# Side-chain edits in a minibinder against a HIT domain-containing protein

The target is a HIT domain-containing protein.

Target sequence: MSTLFSKIAAGEIPSYKCAENDTFFAFLDINPVAPGHTLVIPRQEIDYIFDMSDEDIAAFQVFAKKVARALKQAFPCRKVGQAVIGLEVNHAHIHLIPMQSEADIDFKHHVKMSEDELKAASEKIQKAFQQL

Starting binder sequence: SREWAFGEIFYLMKNIQAAPPPLAKPLFRYVQEVVREYYRRSSRRKLQNGLRKVQAIYDRIMAGEKFSREEIRELVAPVFKQ

In silico complex, binder last:
């Protein structure tokens, strides 16, 4: 049985898509810690990010960098923060979070985004990504 | 395994609670798929009990109840204890 994130990347479960290529996929976290909180994943089902080959993890990080550049254009923030955690989800993912301060990254504290806000955010990020 | 299925359903229920309404139902359909896979070699009674339990959680979330992370864990655990 494929993972939830595999089904999202395949379009079997809807998401607020931000970016993709043949190998990677990026979409909004619907339980964000800050507006624009984005998850970046490999399409391949890999549980632990550090089991990726050197070549794959390098490409993954380069893709995440491009998504972060799109985020910075789409959201007023000082920097985009990055975190790798992965204890609750069995699919490798990178968190990208627009920050004004380190306090904006608090995984115990979530912010509310409406359907319209999520849709607008993903469209803005996707447009910025395509222009890079 | 039970740990895998629990982890998936726990994560899904947290996201269903946070989701805009159009996303909640597709996510719940995947919850049901996880339950069906977990009980695929079990009696029909055990499968139907598992499905009933996840439906009850979903209905409470859709009715507007808000659950903490620990409350969701407590609600999900009985799905796999029969």
């Amino acid at each position: 049985m494929s993972t939830l994130f595999s089904k999202i990347a395949a379009g079997e479960i809807p998401s607020y898509k931000c970016a993709e290529n043949d190998t990677f996929f990026a979409f909004l976290d619907i339980n964000p810690v800050a507006p624009g909180h984005t998850l970046v994943i490999p399409r391949q089902e890999i549980d632990y990010i550090f089991d990726m080959s050197d070549e794959d993890i390098a490409a993954f990080q380069v893709f995440a960098k491009k998504v972060a550049r799109a985020l910075k254009q789409a959201f007023p923030c000082r920097k985009v923060g990055q975190a790798v955690i992965g204890l609750e989800v069995n699919h490798a993912h990178i968190h990208l979070i627009p920050m004004q301060s380190e306090a904006d990254i608090d995984f115990k504290h979530h912010v509310k985004m409406s359907e319209d806000e999520l849709k607008a955010a993903s469209e803005k990020i996707q447009k910025a990504f395509q222009q890079l | 395994s039970r740990e895998w299925a629990f982890g998936e359903i726990f994560y899904l229920m947290k996201n269903i609670q946070a989701a805009p309404p159009p996303l909640a139902k597709p996510l719940f359909r995947y919850v049901q798929e996880v339950v069906r896979e977990y009980y695929r070699r079990s009696s029909r009674r055990k499968l139907q009990n598992g499905l009933r339990k996840v439906q009850a959680i979903y209905d409470r979330i859709m009715a507007g109840e808000k659950f903490s992370r620990e409350e969701i864990r407590e609600l999900v655990a009985p799905v796999f204890k029969q």

Every structure and every statement about binding here comes from computation rather than from experiment.

1. Q: What does Y30W, a larger ring in the binder's second helix, do?
A: Predicted binding is about the same, and the edit is not kept. Tyr30 lies against target Met1, Leu4, Lys7 and Ile13 and hydrogen bonds to the target backbone at Ser2 and Leu4. Tryptophan covers more of this patch but loses those bonds. Elsewhere, hydrogen bonds to target Asn90 appear while salt bridges are lost, so the changes may cancel.

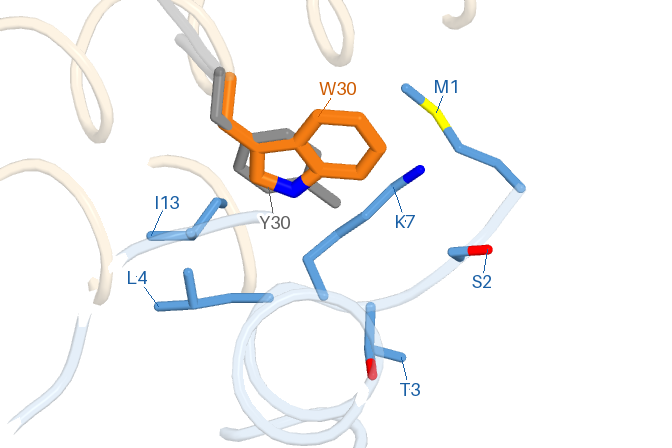
Y30W beside target Met1, Leu4, Lys7 and Ile13, with the old side chain gray, the new one orange and target residues blue. These views use one predicted model apiece and draw its polar contacts as dashes; the text counts only contacts that most of the models share.

2. Q: How does A19L fare in the loop between the binder's first two helices?
A: It is computed to be strongly unfavorable. Ala19 only grazes target Ile30, and with leucine the binder cannot be placed reliably on the target. The loop may lack room for a larger side chain.

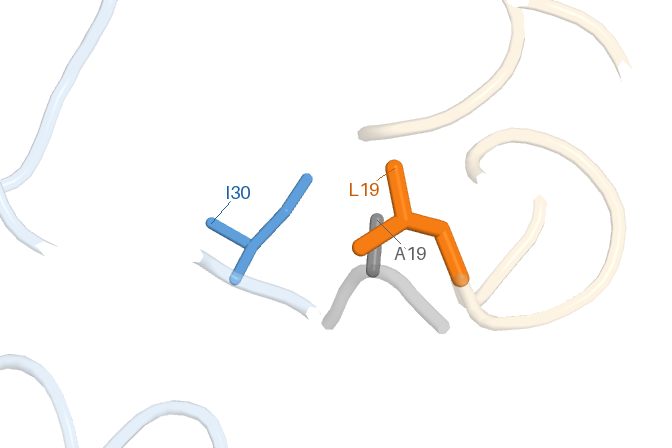
A19L near target Ile30.

3. Q: And A19G, which removes that side chain?
A: This edit is predicted to boost binding, and the variant becomes the best design so far. Gly19 itself makes little contact, but binder Ala18 gains a backbone hydrogen bond to target Lys112, and binder Pro20 reaches target Ile30. Glycine's backbone freedom probably lets its neighbors settle against the target.

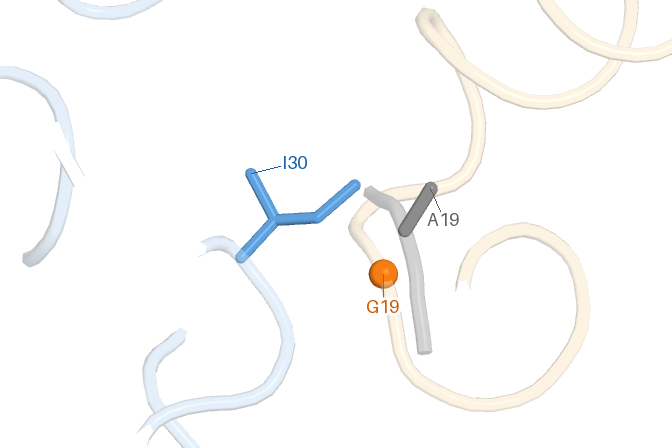
A19G near target Ile30.

4. Q: What follows from Y11I in the binder's first helix?
A: The edit is predicted to diminish binding. Tyr11 rests against a hydrophobic group of target residues, Leu4, Phe5 and Val89. Isoleucine keeps Val89 and meets target Glu88 but loses Leu4 and Phe5, suggesting that the ring's reach matters.

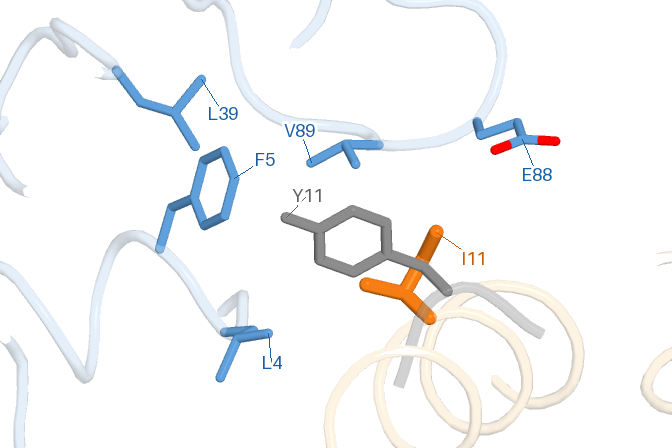
Y11I among target Leu4, Phe5, Leu39, Glu88 and Val89.

5. Q: What happens when A18K puts a charge at the end of that helix?
A: It is computed to be unfavorable. Lys18 still touches target Asn31, but the backbone hydrogen bond to target Lys112 is gone. A long, positive side chain may sit poorly near another lysine.

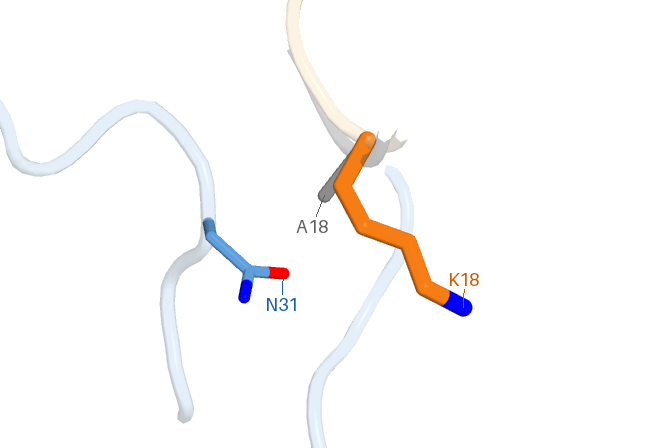
A18K beside target Asn31.

6. Q: How does the first helix take L12F?
A: Binding is predicted to diminish sharply. Both side chains touch target Leu4, so the contacts do not explain the drop. One possibility is that the rigid ring crowds this spot.

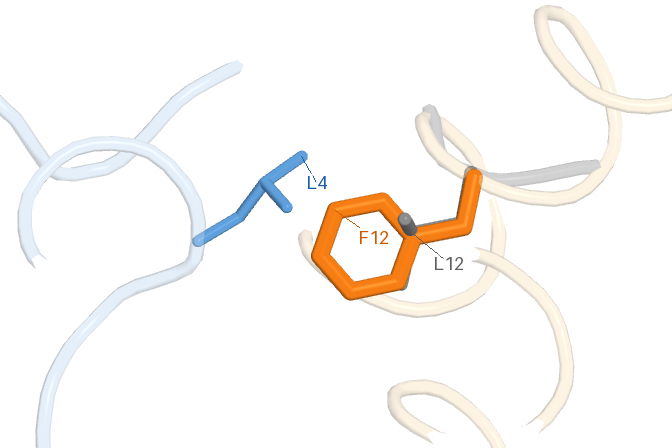
L12F beside target Leu4.

7. Q: What does K14Y, a ring in place of a charge on the first helix, do?
A: This variant is computed to be unfavorable. Lys14 forms a salt bridge with target Glu88, whereas tyrosine only brushes target Asn31 and His110. Binder Arg73 picks up a bridge to Glu88, apparently without making up the loss.

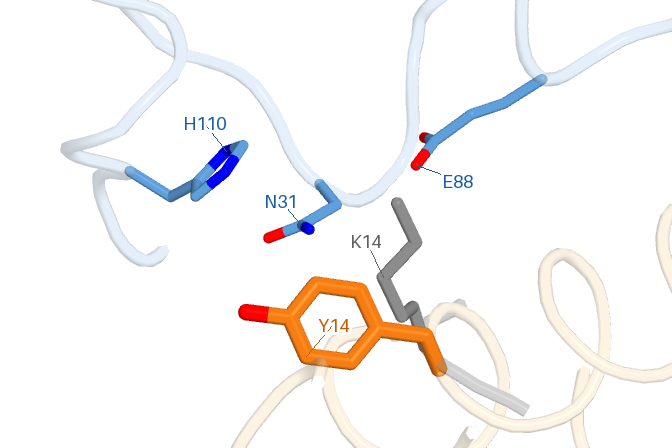
K14Y with target Asn31, Glu88 and His110.

8. Q: What about P20K in the binder's loop?
A: It is predicted to diminish binding greatly. Pro20 nestles among target Tyr16, Ile30, Glu115 and Leu118, and the lysine variant yields no trustworthy model of the complex. Proline likely supplies both a compact nonpolar surface and a restrained backbone.

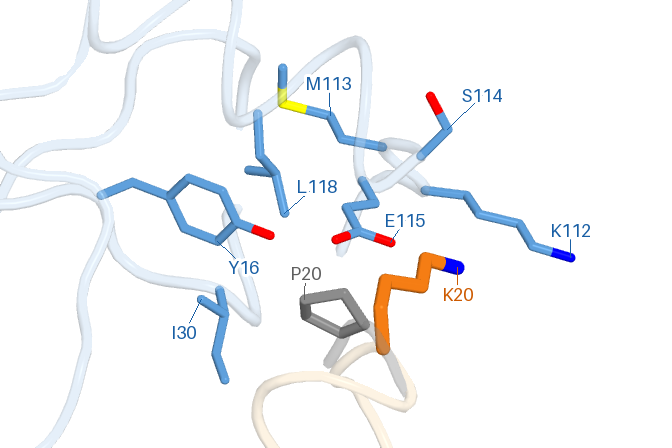
P20K with target Tyr16, Ile30, Glu115 and Leu118.

9. Q: How does G19N, a polar side chain in the same loop, compare?
A: It is computed to be far less favorable than the best design so far. Gly19 skims target Ile30 and Lys112, but with asparagine the binder's placement is uncertain. Since leucine behaves similarly, size seems a likelier cause than polarity.

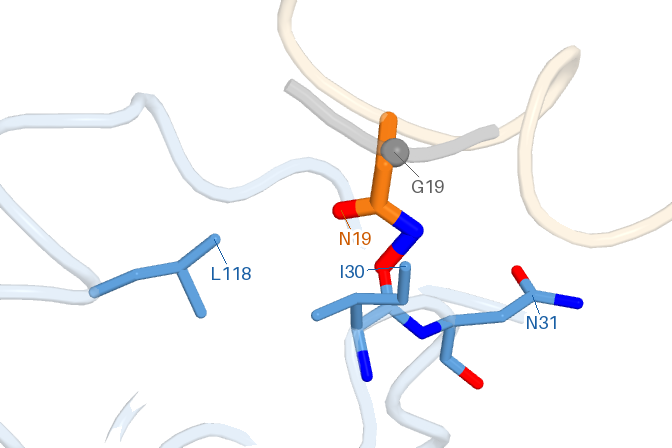
G19N with target Ile30, Asn31 and Leu118.

10. Q: What comes of P20V, which keeps the position small and nonpolar?
A: The edit is computed to be strongly unfavorable. Valine retains target Tyr16 and Leu118 but loses Ile30 and Glu115. Nonpolar character alone does not seem to replace proline's shape.

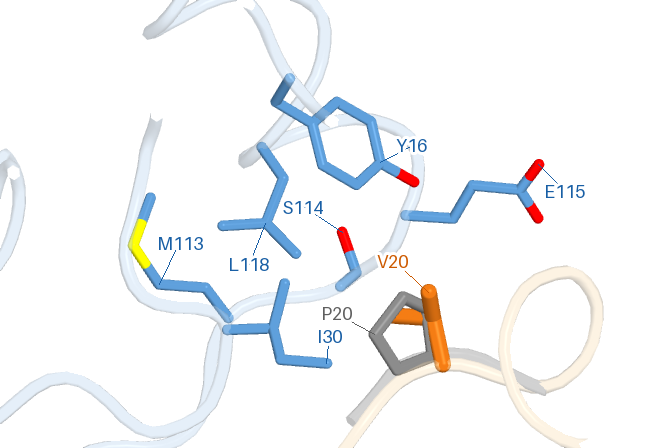
P20V with target Tyr16, Ile30, Glu115 and Leu118.

11. Q: Back on the first helix, what does K14H do?
A: It is predicted to diminish binding. Histidine trades the salt bridge with target Glu88 for a hydrogen bond to target Asn31. Being shorter and mostly neutral, it probably cannot stand in for lysine's charge, just as tyrosine cannot.

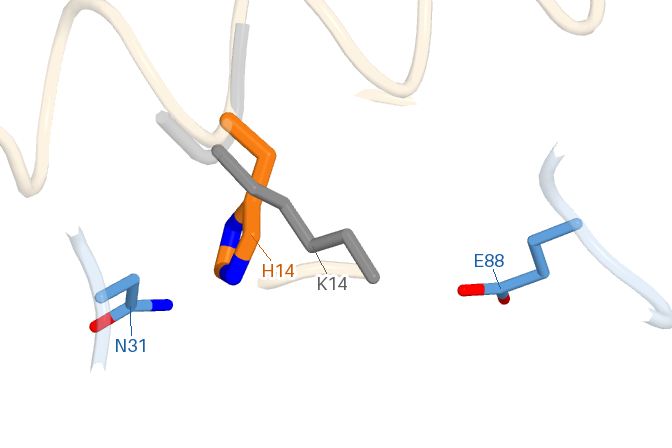
K14H with target Asn31 and Glu88.

12. Q: What is the effect of Y30F, which removes a hydroxyl from the second helix?
A: It is predicted to boost binding greatly, and it joins A19G in the best design so far. Phenylalanine keeps the ring's contacts with target Met1, Thr3, Leu4, Lys7 and Ile13 while giving up the hydrogen bonds to the target backbone. Binder Glu8 gains a hydrogen bond to target Asn90, and binder Ala18 loses its bond to target Lys112. The hydroxyl appears dispensable, though these contacts do not account for so large a gain.

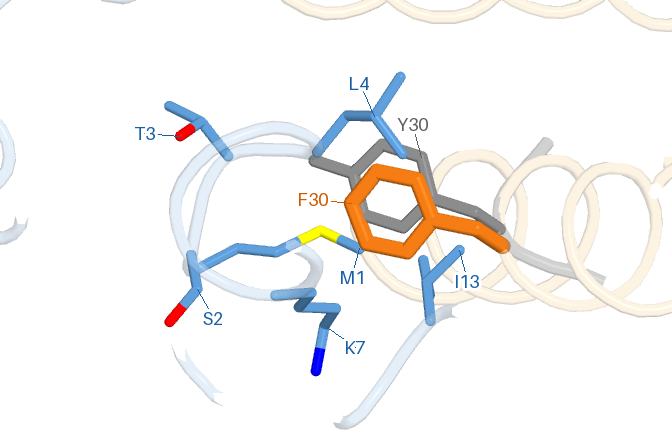
Y30F against target Met1, Ser2, Thr3, Leu4, Lys7 and Ile13.

13. Q: Does N15L, a nonpolar swap in the first helix, change anything?
A: It is computed to be about neutral, so Asn15 stays. Either side chain lies against target Ile30. Binder Ala18 regains its bond to target Lys112 and a like-charge pairing disappears, but binder Glu8 loses hydrogen bonds to target Leu4 and Asn90, plausibly an even trade.

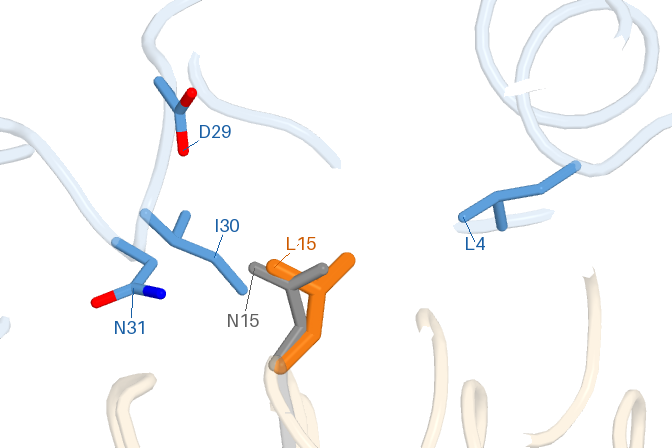
N15L with target Leu4, Asp29, Ile30 and Asn31.

14. Q: Where does L12T, smaller and more polar, leave the design?
A: The edit is computed to be favorable and is carried forward. Thr12 has only a glancing contact with target Leu4, yet binder Trp4 now meets target Ser2, and binder Glu8 lies against target Thr3 and Asn90. Binder Lys66 also no longer sits near the like charge of target Lys112. Together with L12F, this suggests that less bulk here lets the helix seat more closely.

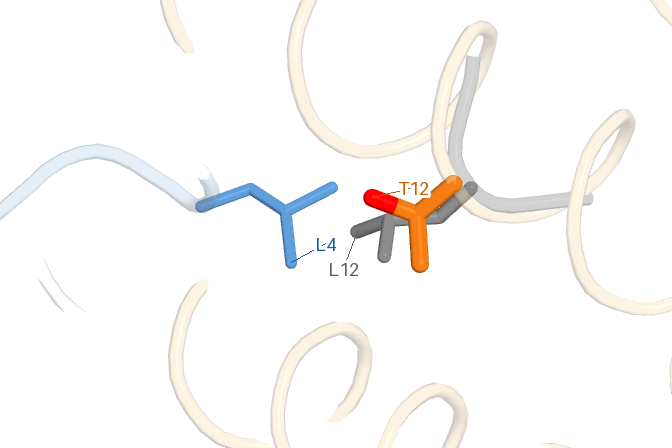
L12T beside target Leu4.

15. Q: What does P22H do at the start of the binder's second helix?
A: Predicted binding holds level, and Pro22 stays. Histidine keeps the contact with target Glu115 and adds a hydrogen bond to it. That bond may do little more than replace one with water.

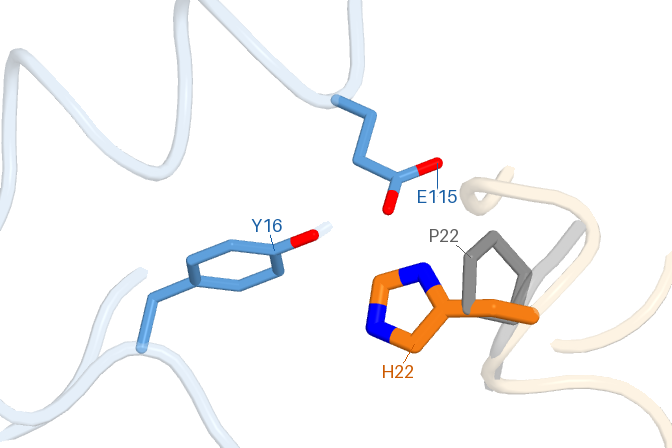
P22H with target Tyr16 and Glu115.

16. Q: And V34M, farther along that helix?
A: It makes no clear difference to computed binding and is not kept. Valine and methionine both touch target Met1. Binder Glu8 gains a bond to the backbone of target Asn90 while binder Trp4 loses target Ser2, so the longer side chain seems to bring no net benefit.

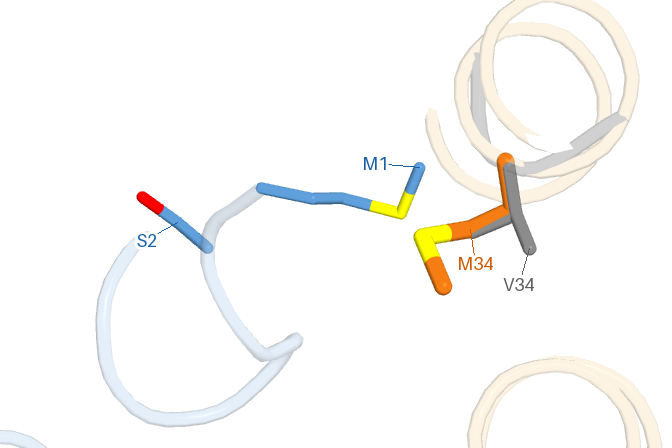
V34M beside target Met1 and Ser2.

17. Q: What if F30Y restores the hydroxyl, now that the binder carries Thr12?
A: The edit is computed to be roughly neutral, and Phe30 remains. The hydrogen bonds to the target backbone at Ser2 and Leu4 return, with the same ring contacts. The contacts do not explain why the large difference in variant 12 is absent here. The preference may depend on the rest of the binder, but in neither setting do these bonds bring a predicted advantage.

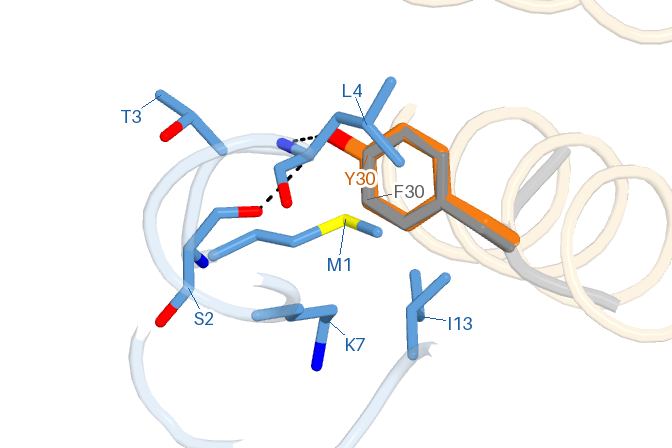
F30Y against target Met1, Ser2, Thr3, Leu4, Lys7 and Ile13.

18. Q: How does trimming the second helix with L23A turn out?
A: Binding is predicted to stay much the same, and Leu23 is retained. Alanine gives up target Pro14 and Tyr16 and scarcely reaches Ile30, while binder Leu27 comes into contact with target Leu4. Either that compensates, or Leu23 contributes less than its contacts suggest.

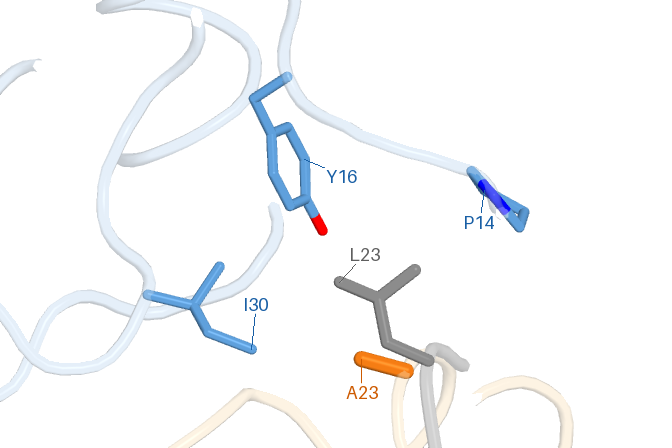
L23A with target Pro14, Tyr16 and Ile30.

19. Q: What does P20I do in the loop?
A: It is computed to be unfavorable. Isoleucine holds target Glu115 and Leu118 but loses Tyr16 and Ile30. Although new contacts form elsewhere, binder Trp4 loses target Ser2 and Thr3 and its backbone bond to target Asn90. Replacing the proline may therefore shift even distant parts of the interface.

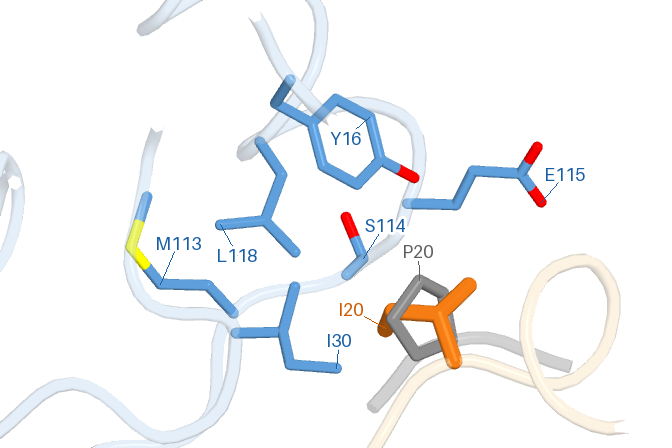
P20I with target Tyr16, Ile30, Glu115 and Leu118.

The best design overall is variant 14, carrying L12T/A19G/Y30F. It is computed to be far more favorable than the start, and its interface is modelled with confidence.

Final binder sequence: SREWAFGEIFYTMKNIQAGPPPLAKPLFRFVQEVVREYYRRSSRRKLQNGLRKVQAIYDRIMAGEKFSREEIRELVAPVFKQ

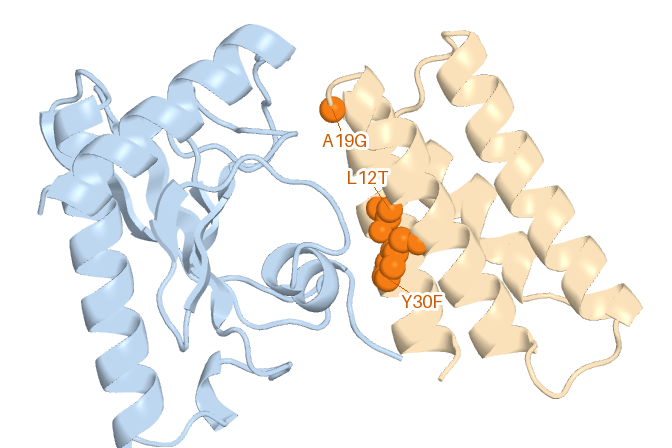
The whole final complex, with the target pale blue, the binder pale orange and the side chains of L12T/A19G/Y30F as orange spheres.

What does this target want from a binder? The predictions favor aromatic rings around its N-terminal residues: binder Tyr11 against target Leu4, Phe5 and Val89, and binder Phe30 against target Met1, Thr3, Leu4, Lys7 and Ile13. The ring at position 30 needs no hydroxyl, although tyrosine does about as well in the final background. They also favor a Gly19–Pro20 loop, with the proline set among target Tyr16, Ile30, Glu115 and Leu118, a positive Lys14 facing target Glu88, and small side chains at binder positions 12 and 18.

Binder positions 15, 22, 23 and 34 each tolerate the one replacement tried. The predictions argue against larger side chains at binder position 19, replacing Pro20, a bulky ring at 12, lysine at 18, shortening Tyr11 to isoleucine and removing the charge at 14.